The target is deoxyuridine 5'-triphosphate nucleotidohydrolase from bacteria.

Target sequence: MNIPITGDERNITYAHEGDAGADLRSVEDTIITPNSRILVHTGLHMAIPSGYVGMVCPRSGFALKQGVTVLNAPGIVDSGYRGEVGVILLNTSEQTVTVHKGDRIAQMVFVPYVHMAFEHVESLPETDRGEGGFGSTGKE

Starting antibody Fv, with its heavy chain (HC) and light chain (LC) each numbered sequentially: VH: QVQLVQSGAEVKKPGASVKVSCKASGYDIDKYLLHWVRQAPGQRPEWMGWIFHKLGFTKYSQKFQDRVNLTRDTSASTVFMELINLRFEDTAIYYCIRIHGGSPWGQGTLVTVSS VL: EIVLTQSPLSLPVTLGQPASISCRSSQDLSFFLGTQLLNWFQQRPGQSPRRLIYKASNRDSGVPDRFSGSGSGTDFTLRISRVEAEDIGVYYCMQNLQEPYTFGQGTRLEIK

A model of the two together, with the target as the first chain:
Amino acid sequence: MNIPITGDERNITYAHEGDAGADLRSVEDTIITPNSRILVHTGLHMAIPSGYVGMVCPRSGFALKQGVTVLNAPGIVDSGYRGEVGVILLNTSEQTVTVHKGDRIAQMVFVPYVHMAFEHVESLPETDRGEGGFGSTGKE
Amino acid sequence: QVQLVQSGAEVKKPGASVKVSCKASGYDIDKYLLHWVRQAPGQRPEWMGWIFHKLGFTKYSQKFQDRVNLTRDTSASTVFMELINLRFEDTAIYYCIRIHGGSPWGQGTLVTVSS
Amino acid sequence: EIVLTQSPLSLPVTLGQPASISCRSSQDLSFFLGTQLLNWFQQRPGQSPRRLIYKASNRDSGVPDRFSGSGSGTDFTLRISRVEAEDIGVYYCMQNLQEPYTFGQGTRLEIK
């Protein structure tokens, strides 16, 4: 399946044939100061096929080693979106993080999705779980 | 041991400039911002800005933006704060500090502006 | 800019007794996941300030456990459980959520 893109094609690549996530790379040099967020530009624009969504996700090494995540993860990129793919990075550490042009700053996963029709009702069907979210399953 | 060591006290006339140095030791200066803060007699500390020694990026408080310049020596663990067009109210102790990661302060540099 | 207001500004205490210092912010100091970007500094007479508490409640390395910080949002407290003679000085709160970073007016801790 092919996705039309514009921008530097080197800024979105799969490292390995079986990978679910394509690495996203920065188009610029920048820094992320401690306990702050920044929008990092990729220079990429894409036409994701209808029925699919692009999901901008953190890289585990970046998160573990430098305390950097994607603030709005997963970042939703809709099939109709033609703007630049930007990555909102959050630095949770006490150190300043340097981002160089070409650095892998996130990954994108392409996922098929279901578009729901919402039907308003006055009450919902009952279930065993009911309103018991947040780990409130019954005790055996 | 983490240390920030500043240059000595200075006496200046109104309209002159001053340049205060700050040398870091005991840590990697290229992993942390260095901030500058001043404290006039009897006043709370006042943030002036920061410099990232690794890349030379700076940010200034809007109050000082027209008069402060932060620079670095790329061959040493040293940054500099220059303040121009000095006024009597610029009389203060000037500190370099690392706000994050343990937050060491320099020993301070007294700048006295008098005619 | 964010204004920090400390109270009291002068705090005479008896040695061995507890002390509490309040800091009120003009804006919520919460960051990602509820992290509170409020710090406490101690400035002993004739010395540079030193950080005691960061992120509202975390003691810095080498800070005695008689110092503790608490609070969230706009209201923060520094507590000394048993005041010692070496605790004399001025205490400042400081926020690092938003530039320009700002300090409170200071609280002068004195022994009665």
């Amino acid at each position: 399946m092919n996705i039309p893109i514009t921008g530097d094609e080197r800024n979105i690549t799969y490292a390995h044939e079986g990978d679910a996530g394509a690495d996203l790379r920065s188009v610029e040099d920048t820094i992320i100061t401690p306990n702050s967020r920044i929008l990092v530009h990729t220079g990429l624009h894409m036409a994701i096929p209808s029925g699919y969504v692009g999901m901008v996700c953190p890289r585990s090494g970046f998160a573990l080693k430098q305390g950097v995540t994607v603030l709005n993860a997963p970042g939703i990129v809709d099939s109709g979106y033609r703007g630049e793919v930007g990555v909102i990075l959050l630095n949770t550490s006490e150190q300043t993080v340097t981002v160089h042009k070409g650095d892998r700053i996130a990954q994108m996963v392409f996922v098929p999705y279901v578009h729901m029709a919402f039907e308003h009702v006055e009450s919902l069907p009952e279930t065993d779980r009911g309103e018991g979210g947040f780990g409130s399953t019954g005790k055996e | 041991q983490v240390q920030l060591v500043q240059s000595g006290a200075e006496v200046k006339k109104p309209g002159a400039s001053v340049k205060v140095s700050c040398k870091a030791s005991g840590y990697d200066i290229d992993k942390y911002l260095l901030h500058w803060v001043r404290q006039a007699p009897g006043q709370r500390p006042e943030w002036m800005g920061w410099i990232f020694h690794k890349l030379g990026f700076t940010k200034y408080s809007q109050k000082f933006q027209d008069r402060v310049n932060l620079t670095r020596d790329t061959s040493a663990s040293t940054v500099f704060m220059e303040l121009i067009n000095l006024r009597f109210e610029d009389t203060a102790i000037y500190y370099c500090i690392r706000i994050h990661g343990g937050s060491p302060w320099g020993q301070g540099t007294l700048v006295t502006v008098s005619s | 800019e964010i204004v920090l207001t400390q109270s009291p500004l002068s705090l005479p205490v008896t040695l061995g007794q507890p002390a509490s210092i309040s800091c009120r912010s003009s804006q919520d100091l919460s960051f990602f996941l509820g992290t509170q970007l409020l710090n406490w500094f101690q400035q002993r007479p004739g010395q540079s300030p030193r950080r005691l508490i960061y992120k509202a409640s975390n003691r810095d390395s080498g800070v005695p456990d008689r110092f503790s910080g608490s609070g969230s949002g706009t209201d923060f407290t520094l507590r000394i459980s048993r005041v010692e003679a070496e605790d004399i000085g001025v205490y400042y709160c400081m926020q690092n959520l938003q530039e320009p970073y700002t300090f409170g007016q200071g609280t002068r801790l004195e022994i009665k």

All structures and outcomes described here are computed predictions, and none has been checked by experiment.

The first mutant, HC F52E + F57M, replaces two aromatic residues of the starting design, the initial reference. HC Phe52 lies against target Ile31 and Thr96, and HC Phe57 against target Thr30 and Ile31. Predicted binding is essentially unchanged, and the reference stands. HC Glu52 still reaches Ile31, HC Met57 keeps both partners and HC Leu55 gains target Thr30, suggesting that flexible side chains can substitute for the rings.

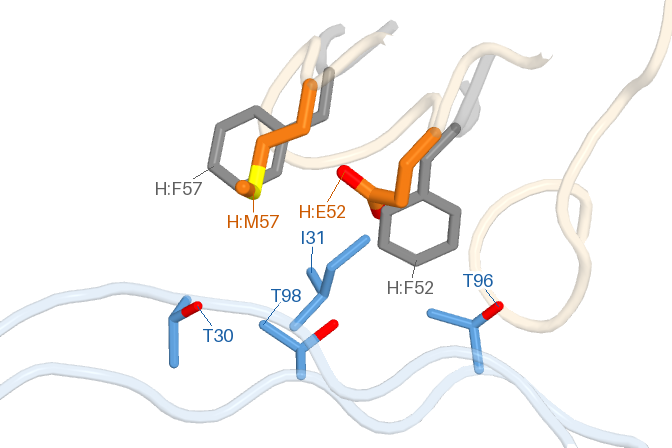
HC F52E + F57M beside target Thr30, Ile31, Thr96 and Thr98, with old side chains gray, new ones orange and target residues blue. These views use one predicted model apiece and draw its polar contacts as dashes; the discussion ignores those that don't recur across predictions.

HC F52I + F57S exchanges the same rings around target Ile31 for a branched and a small residue. This is predicted to impair binding severely, and the antibody cannot be placed reliably. The new pair may cover too little of the surface.

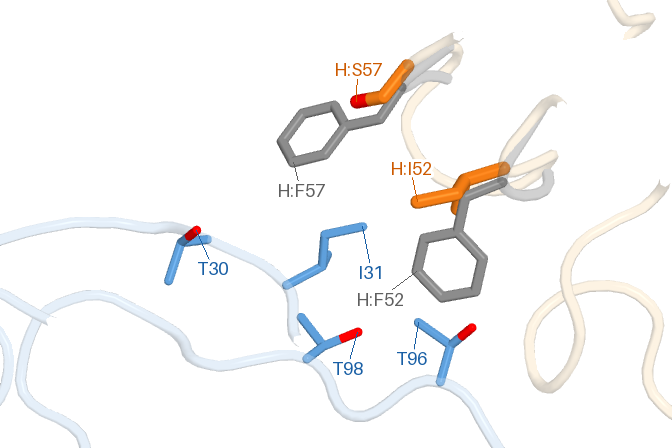
HC F52I + F57S with target Thr30, Ile31, Thr96 and Thr98.

HC L33F + LC Y54W enlarges a leucine resting on target Thr33 and a framework tyrosine that grazes target Glu94. Predicted binding is greatly impaired. With no dependable model of the complex, crowding at either site is only a possibility.

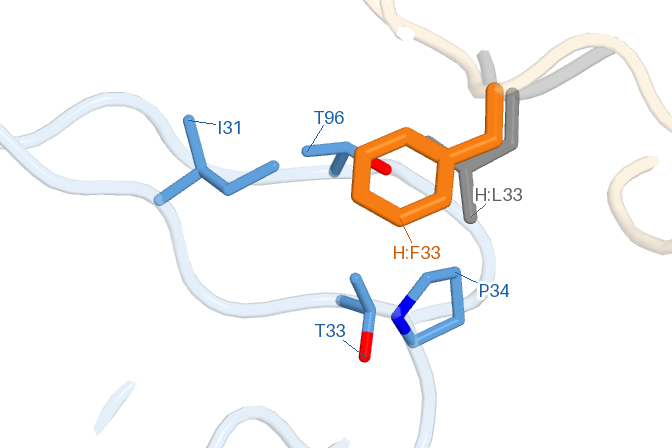
HC L33F, superimposed on the reference pose, near target Ile31, Thr33, Pro34 and Thr96.

In HC L33I + F57W, the leucine on target Thr33 becomes its isomer, and the ring on target Thr30 and Ile31 grows. A large impairment of binding is predicted. The binding mode is uncertain, and either change of shape could be responsible.

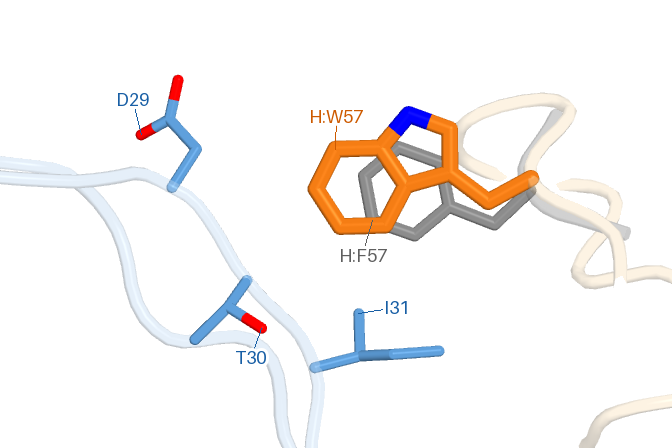
HC F57W beside target Asp29, Thr30 and Ile31.

HC L33Y alters only the leucine touching target Thr33. It is predicted to impair binding strongly and leaves the complex ill defined. The space there may suit leucine but be too tight for a rigid ring.

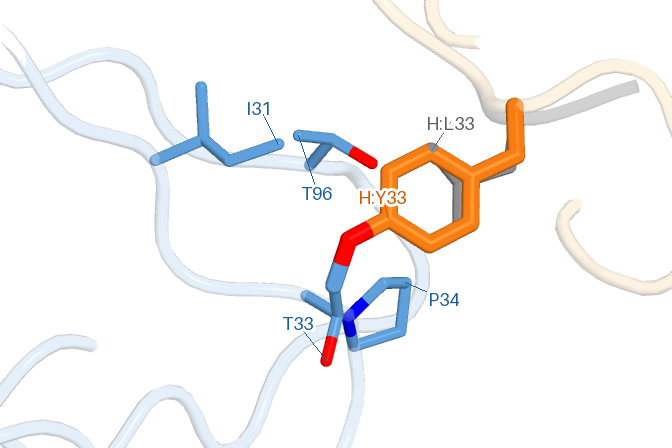
HC L33Y among target Ile31, Thr33, Pro34 and Thr96.

LC F31L + L37K replaces a phenylalanine contacting target Asn35, Ser36 and Leu90, and a leucine contacting Asn35. The pair is predicted to improve binding and becomes the reference. LC Lys37 forms a hydrogen bond with target Asn35 and a salt bridge with target Glu94, while LC Leu31 retains only Asn35 and LC Phe32 trades target Leu71 for Thr92. An amine plausibly suits this polar, acidic patch better than leucine, although the two replacements are not separated.

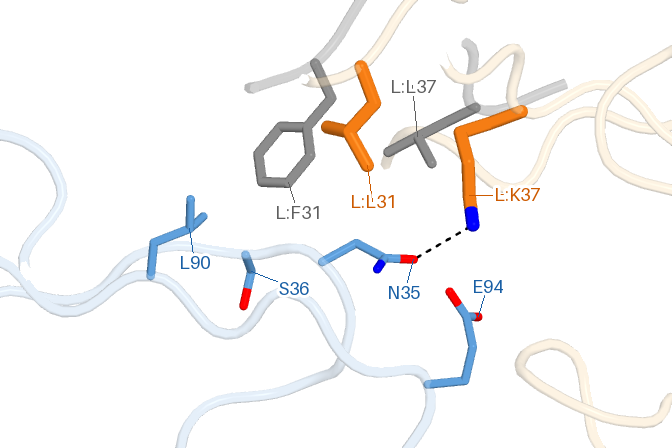
LC F31L + L37K with target Asn35, Ser36, Leu90 and Glu94.

HC F52T + LC K37N shortens both the residue covering target Ile31 and Thr96 and the lysine linking target Asn35 and Glu94. Binding is predicted to be heavily impaired, and no trustworthy arrangement emerges. Neutral asparagine cannot form the salt bridge, but the HC replacement could matter as well.

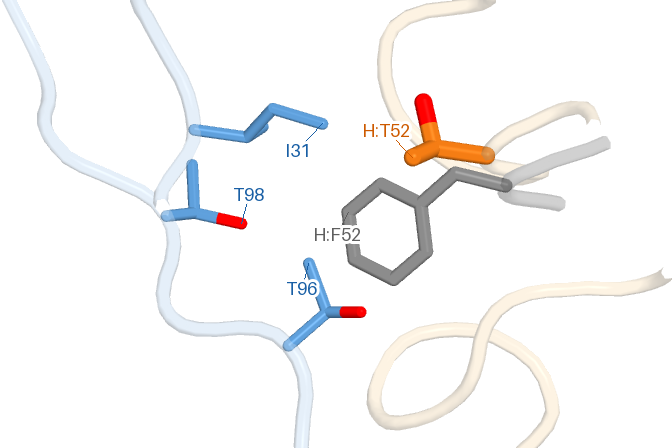
HC F52T, from the double mutant, near target Ile31, Thr96 and Thr98.

HC F52T alone removes the ring from target Ile31 and Thr96 while sparing LC Lys37. This suffices to impair predicted binding greatly, again without a reliable structure. Since glutamate is tolerated alongside HC Met57, the likely difficulty is threonine's short, β-branched shape more than lost aromaticity.

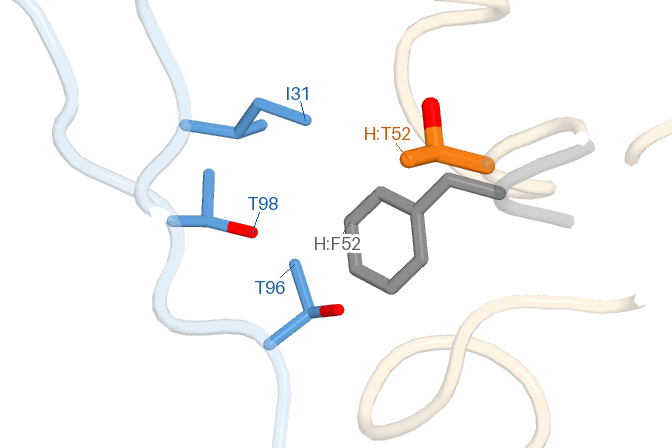
HC F52T alone near target Ile31, Thr96 and Thr98.

HC K54T + LC F32W changes a lysine at the fringe of target Thr98 and a phenylalanine lying on target Leu90 and Thr92. Predicted binding improves, and both replacements enter the reference. LC Trp32 keeps those partners and adds target Asn35, whereas HC Thr54 has no persistent contact. The broader ring may help, but so may removal of the lysine.

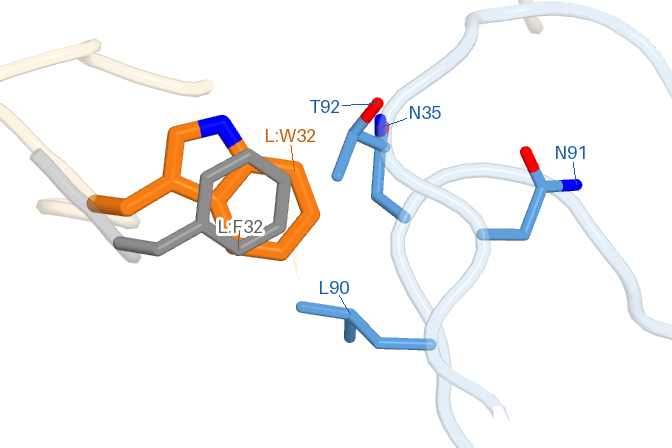
LC F32W against target Asn35, Leu90, Asn91 and Thr92.

HC F57S puts serine in place of the ring on target Thr30 and Ile31. The replacement is predicted to impair binding sharply, and the antibody's position becomes uncertain. Serine is probably too small to cover the surface that phenylalanine or methionine reaches.

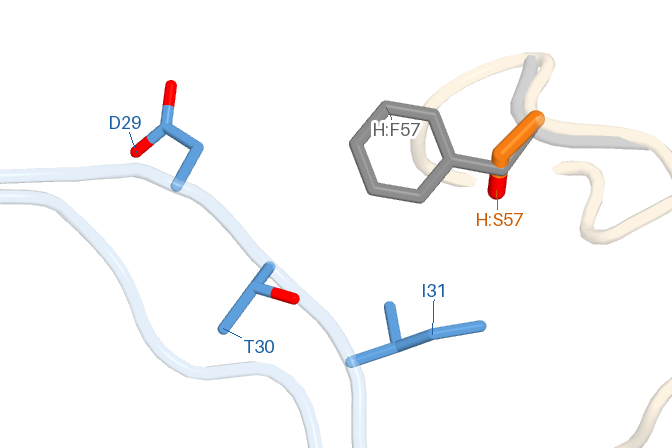
HC F57S beside target Asp29, Thr30 and Ile31.

HC K31Q + LC W32Q introduces two glutamines. HC Lys31 lies along target Gln95 and shares a backbone hydrogen bond with target Thr96, while LC Trp32 covers target Asn35, Leu90 and Thr92. Severely impaired binding is predicted, with no credible docking geometry. Glutamine could keep the backbone bond, so lost hydrophobic cover over Leu90 is a plausible, unproven cause.

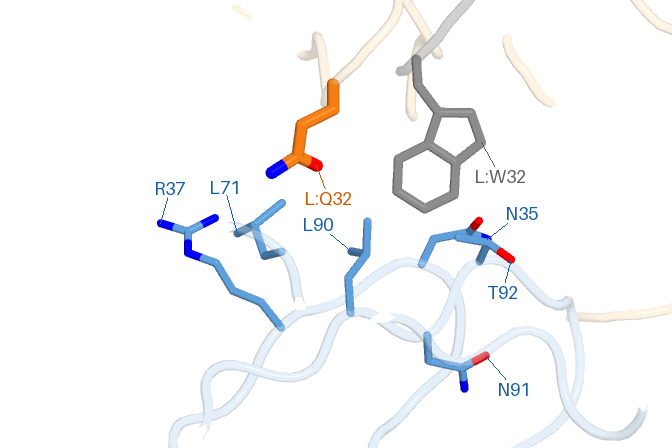
LC W32Q with target Asn35, Leu90, Thr92 and their neighbours.

LC L31V + K55R alters a leucine touching target Asn35 and a lysine just within reach of target Glu94. Together they are predicted to impair binding greatly. LC Arg55 makes a salt bridge with Glu94, but LC Val31 has no lasting contact, and LC Lys37 shifts its hydrogen bond from Asn35 to the backbone of target Pro34. HC Tyr32 also loses its hydrogen bond to target Gln95, and HC Trp50 its contact with target Thr33. These scattered losses apparently outweigh the new charge pair.

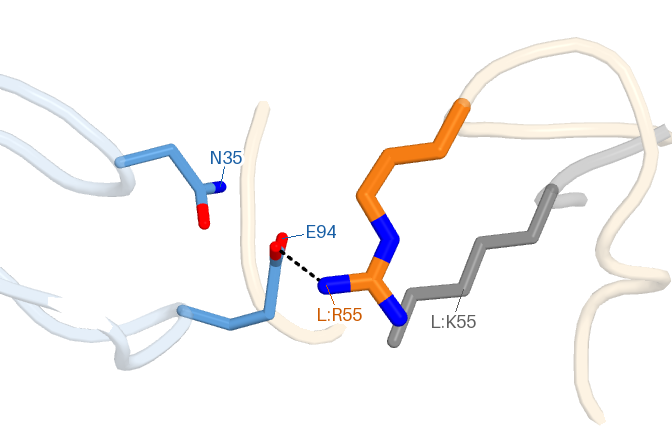
LC K55R near target Asn35 and Glu94.

HC L33Q + L55R makes two leucines polar, the first seated on target Thr33 and the second brushing target Thr30, Ile31 and Thr98. The predicted impairment of binding is large. HC Gln33 keeps Thr33 and hydrogen bonds to target Thr96, and HC Arg55 forms a salt bridge with target Asp29, while LC Lys37 loses its bond to target Asn35. The new interactions may not repay that loss and the cost of desolvating polar groups.

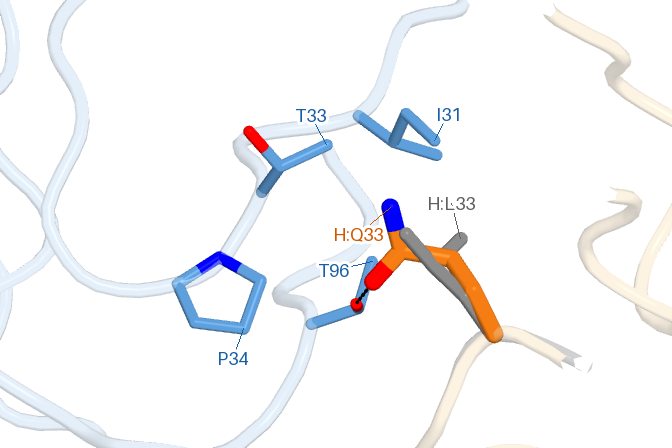
HC L33Q among target Ile31, Thr33, Pro34 and Thr96.

HC G56P replaces a CDR-H2 glycine that has no sustained contact with the target. It is predicted to improve binding, and this mutant becomes the reference. Proline makes no regular contact either, but neighbouring HC Leu55 now rests against target Asp29. By restricting the backbone, proline may hold the loop in a favourable shape.

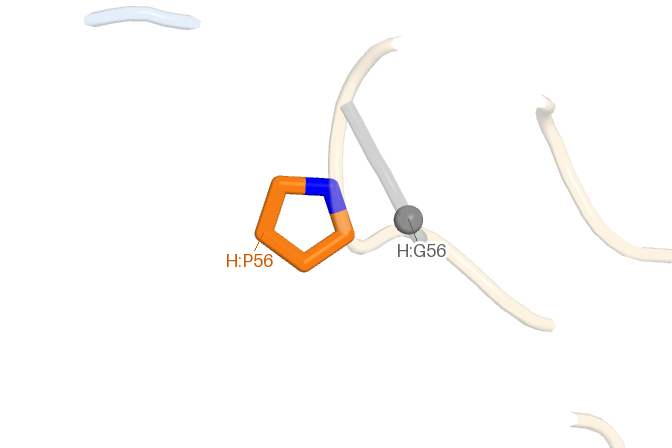
HC G56P, with no target residue near enough to be drawn.

HC F57Y adds a hydroxyl to the ring on target Thr30 and Ile31. Predicted binding is impaired, so phenylalanine stays. Tyrosine touches the same residues, and the contacts do not explain the difference.

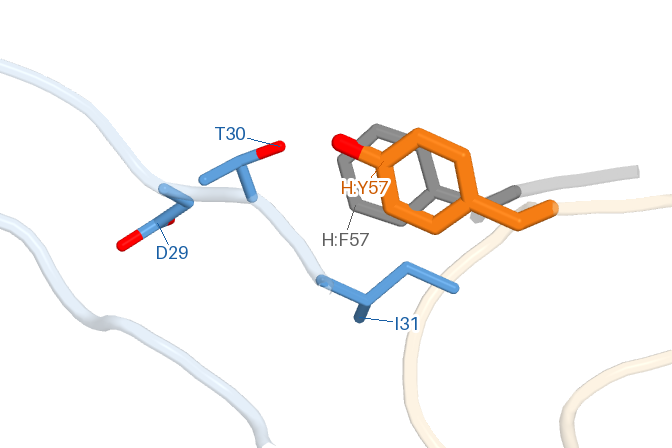
HC F57Y beside target Asp29, Thr30 and Ile31.

HC Y32L + L55I replaces the tyrosine that contacts and hydrogen bonds to target Gln95, and the leucine now against target Asp29 and Thr98. The combination is predicted to impair binding severely, leaving the orientation unresolved. A leucine side chain cannot supply that hydrogen bond, though altered branching at HC position 55 may also contribute.

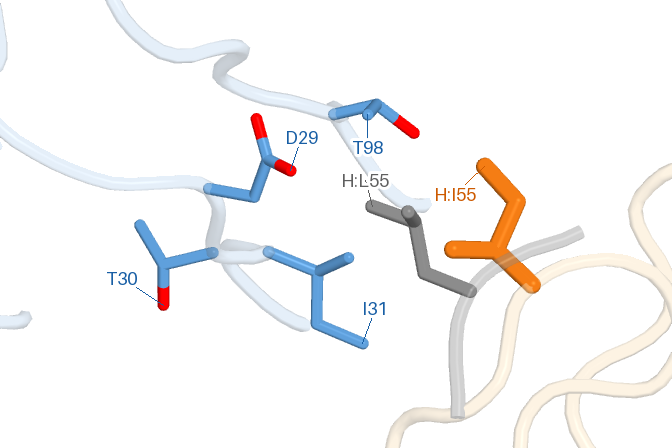
HC L55I with target Asp29, Thr30, Ile31 and Thr98.

HC H53F + LC W32F changes a histidine lacking stable target contacts and returns the tryptophan on target Asn35, Leu90 and Thr92 to phenylalanine. Binding is predicted to stay much the same, and the reference is kept. LC Phe32 reaches the same partners, while HC Phe53 remains unengaged. Unless the replacements offset each other, either ring serves, which cautions against crediting the earlier gain to tryptophan alone.

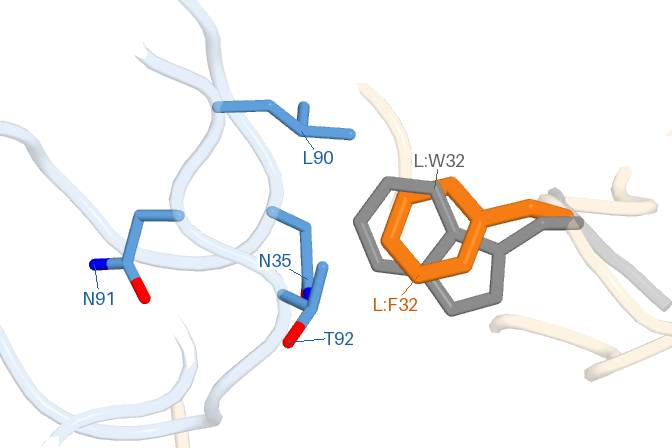
LC W32F against target Asn35, Leu90, Asn91 and Thr92.

The best design overall carries HC K54T + G56P and LC F31L + F32W + L37K. It is predicted to improve binding greatly over the start, and its interface is modelled with confidence.

Final sequence: VH: QVQLVQSGAEVKKPGASVKVSCKASGYDIDKYLLHWVRQAPGQRPEWMGWIFHTLPFTKYSQKFQDRVNLTRDTSASTVFMELINLRFEDTAIYYCIRIHGGSPWGQGTLVTVSS VL: EIVLTQSPLSLPVTLGQPASISCRSSQDLSLWLGTQKLNWFQQRPGQSPRRLIYKASNRDSGVPDRFSGSGSGTDFTLRISRVEAEDIGVYYCMQNLQEPYTFGQGTRLEIK

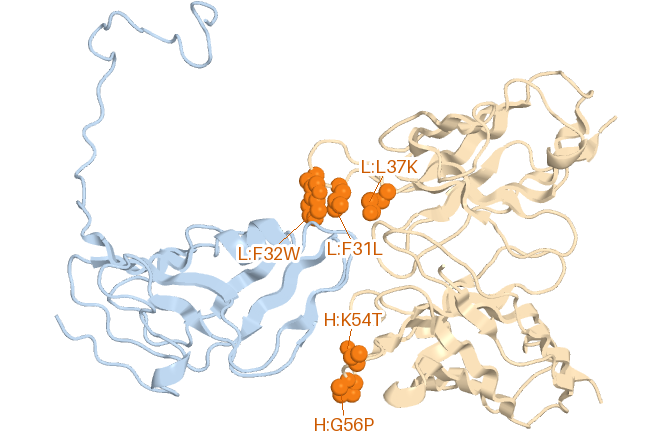
The whole final complex, with the target pale blue, the binder pale orange and side chains that differ from the start as orange spheres.

The predictions favour a binder that covers target Thr30, Ile31 and Thr33 with closely fitting hydrophobic side chains, namely HC Leu33, Trp50, Phe52 and Phe57, although HC Glu52 with Met57 is tolerated. Alongside these, HC Lys31 and Tyr32 hold target Gln95 and Thr96, and HC His100 meets target Pro34 and Glu94. The favoured LC combines Leu31 on target Asn35, an aromatic residue at position 32 over target Leu90 and Thr92, and Lys37 between target Asn35 and Glu94. Proline is preferred to glycine at HC position 56, probably for loop shape.

The same predictions argue against tyrosine at HC position 33, threonine at 52, and serine or tyrosine at 57. Every mutant that replaces HC Leu33 fares far worse, although most carry a second replacement. Additional salt bridges from LC Arg55 or HC Arg55 appear only in mutants that lose established contacts, so preserving the existing fit is favoured over adding charge pairs at its edge.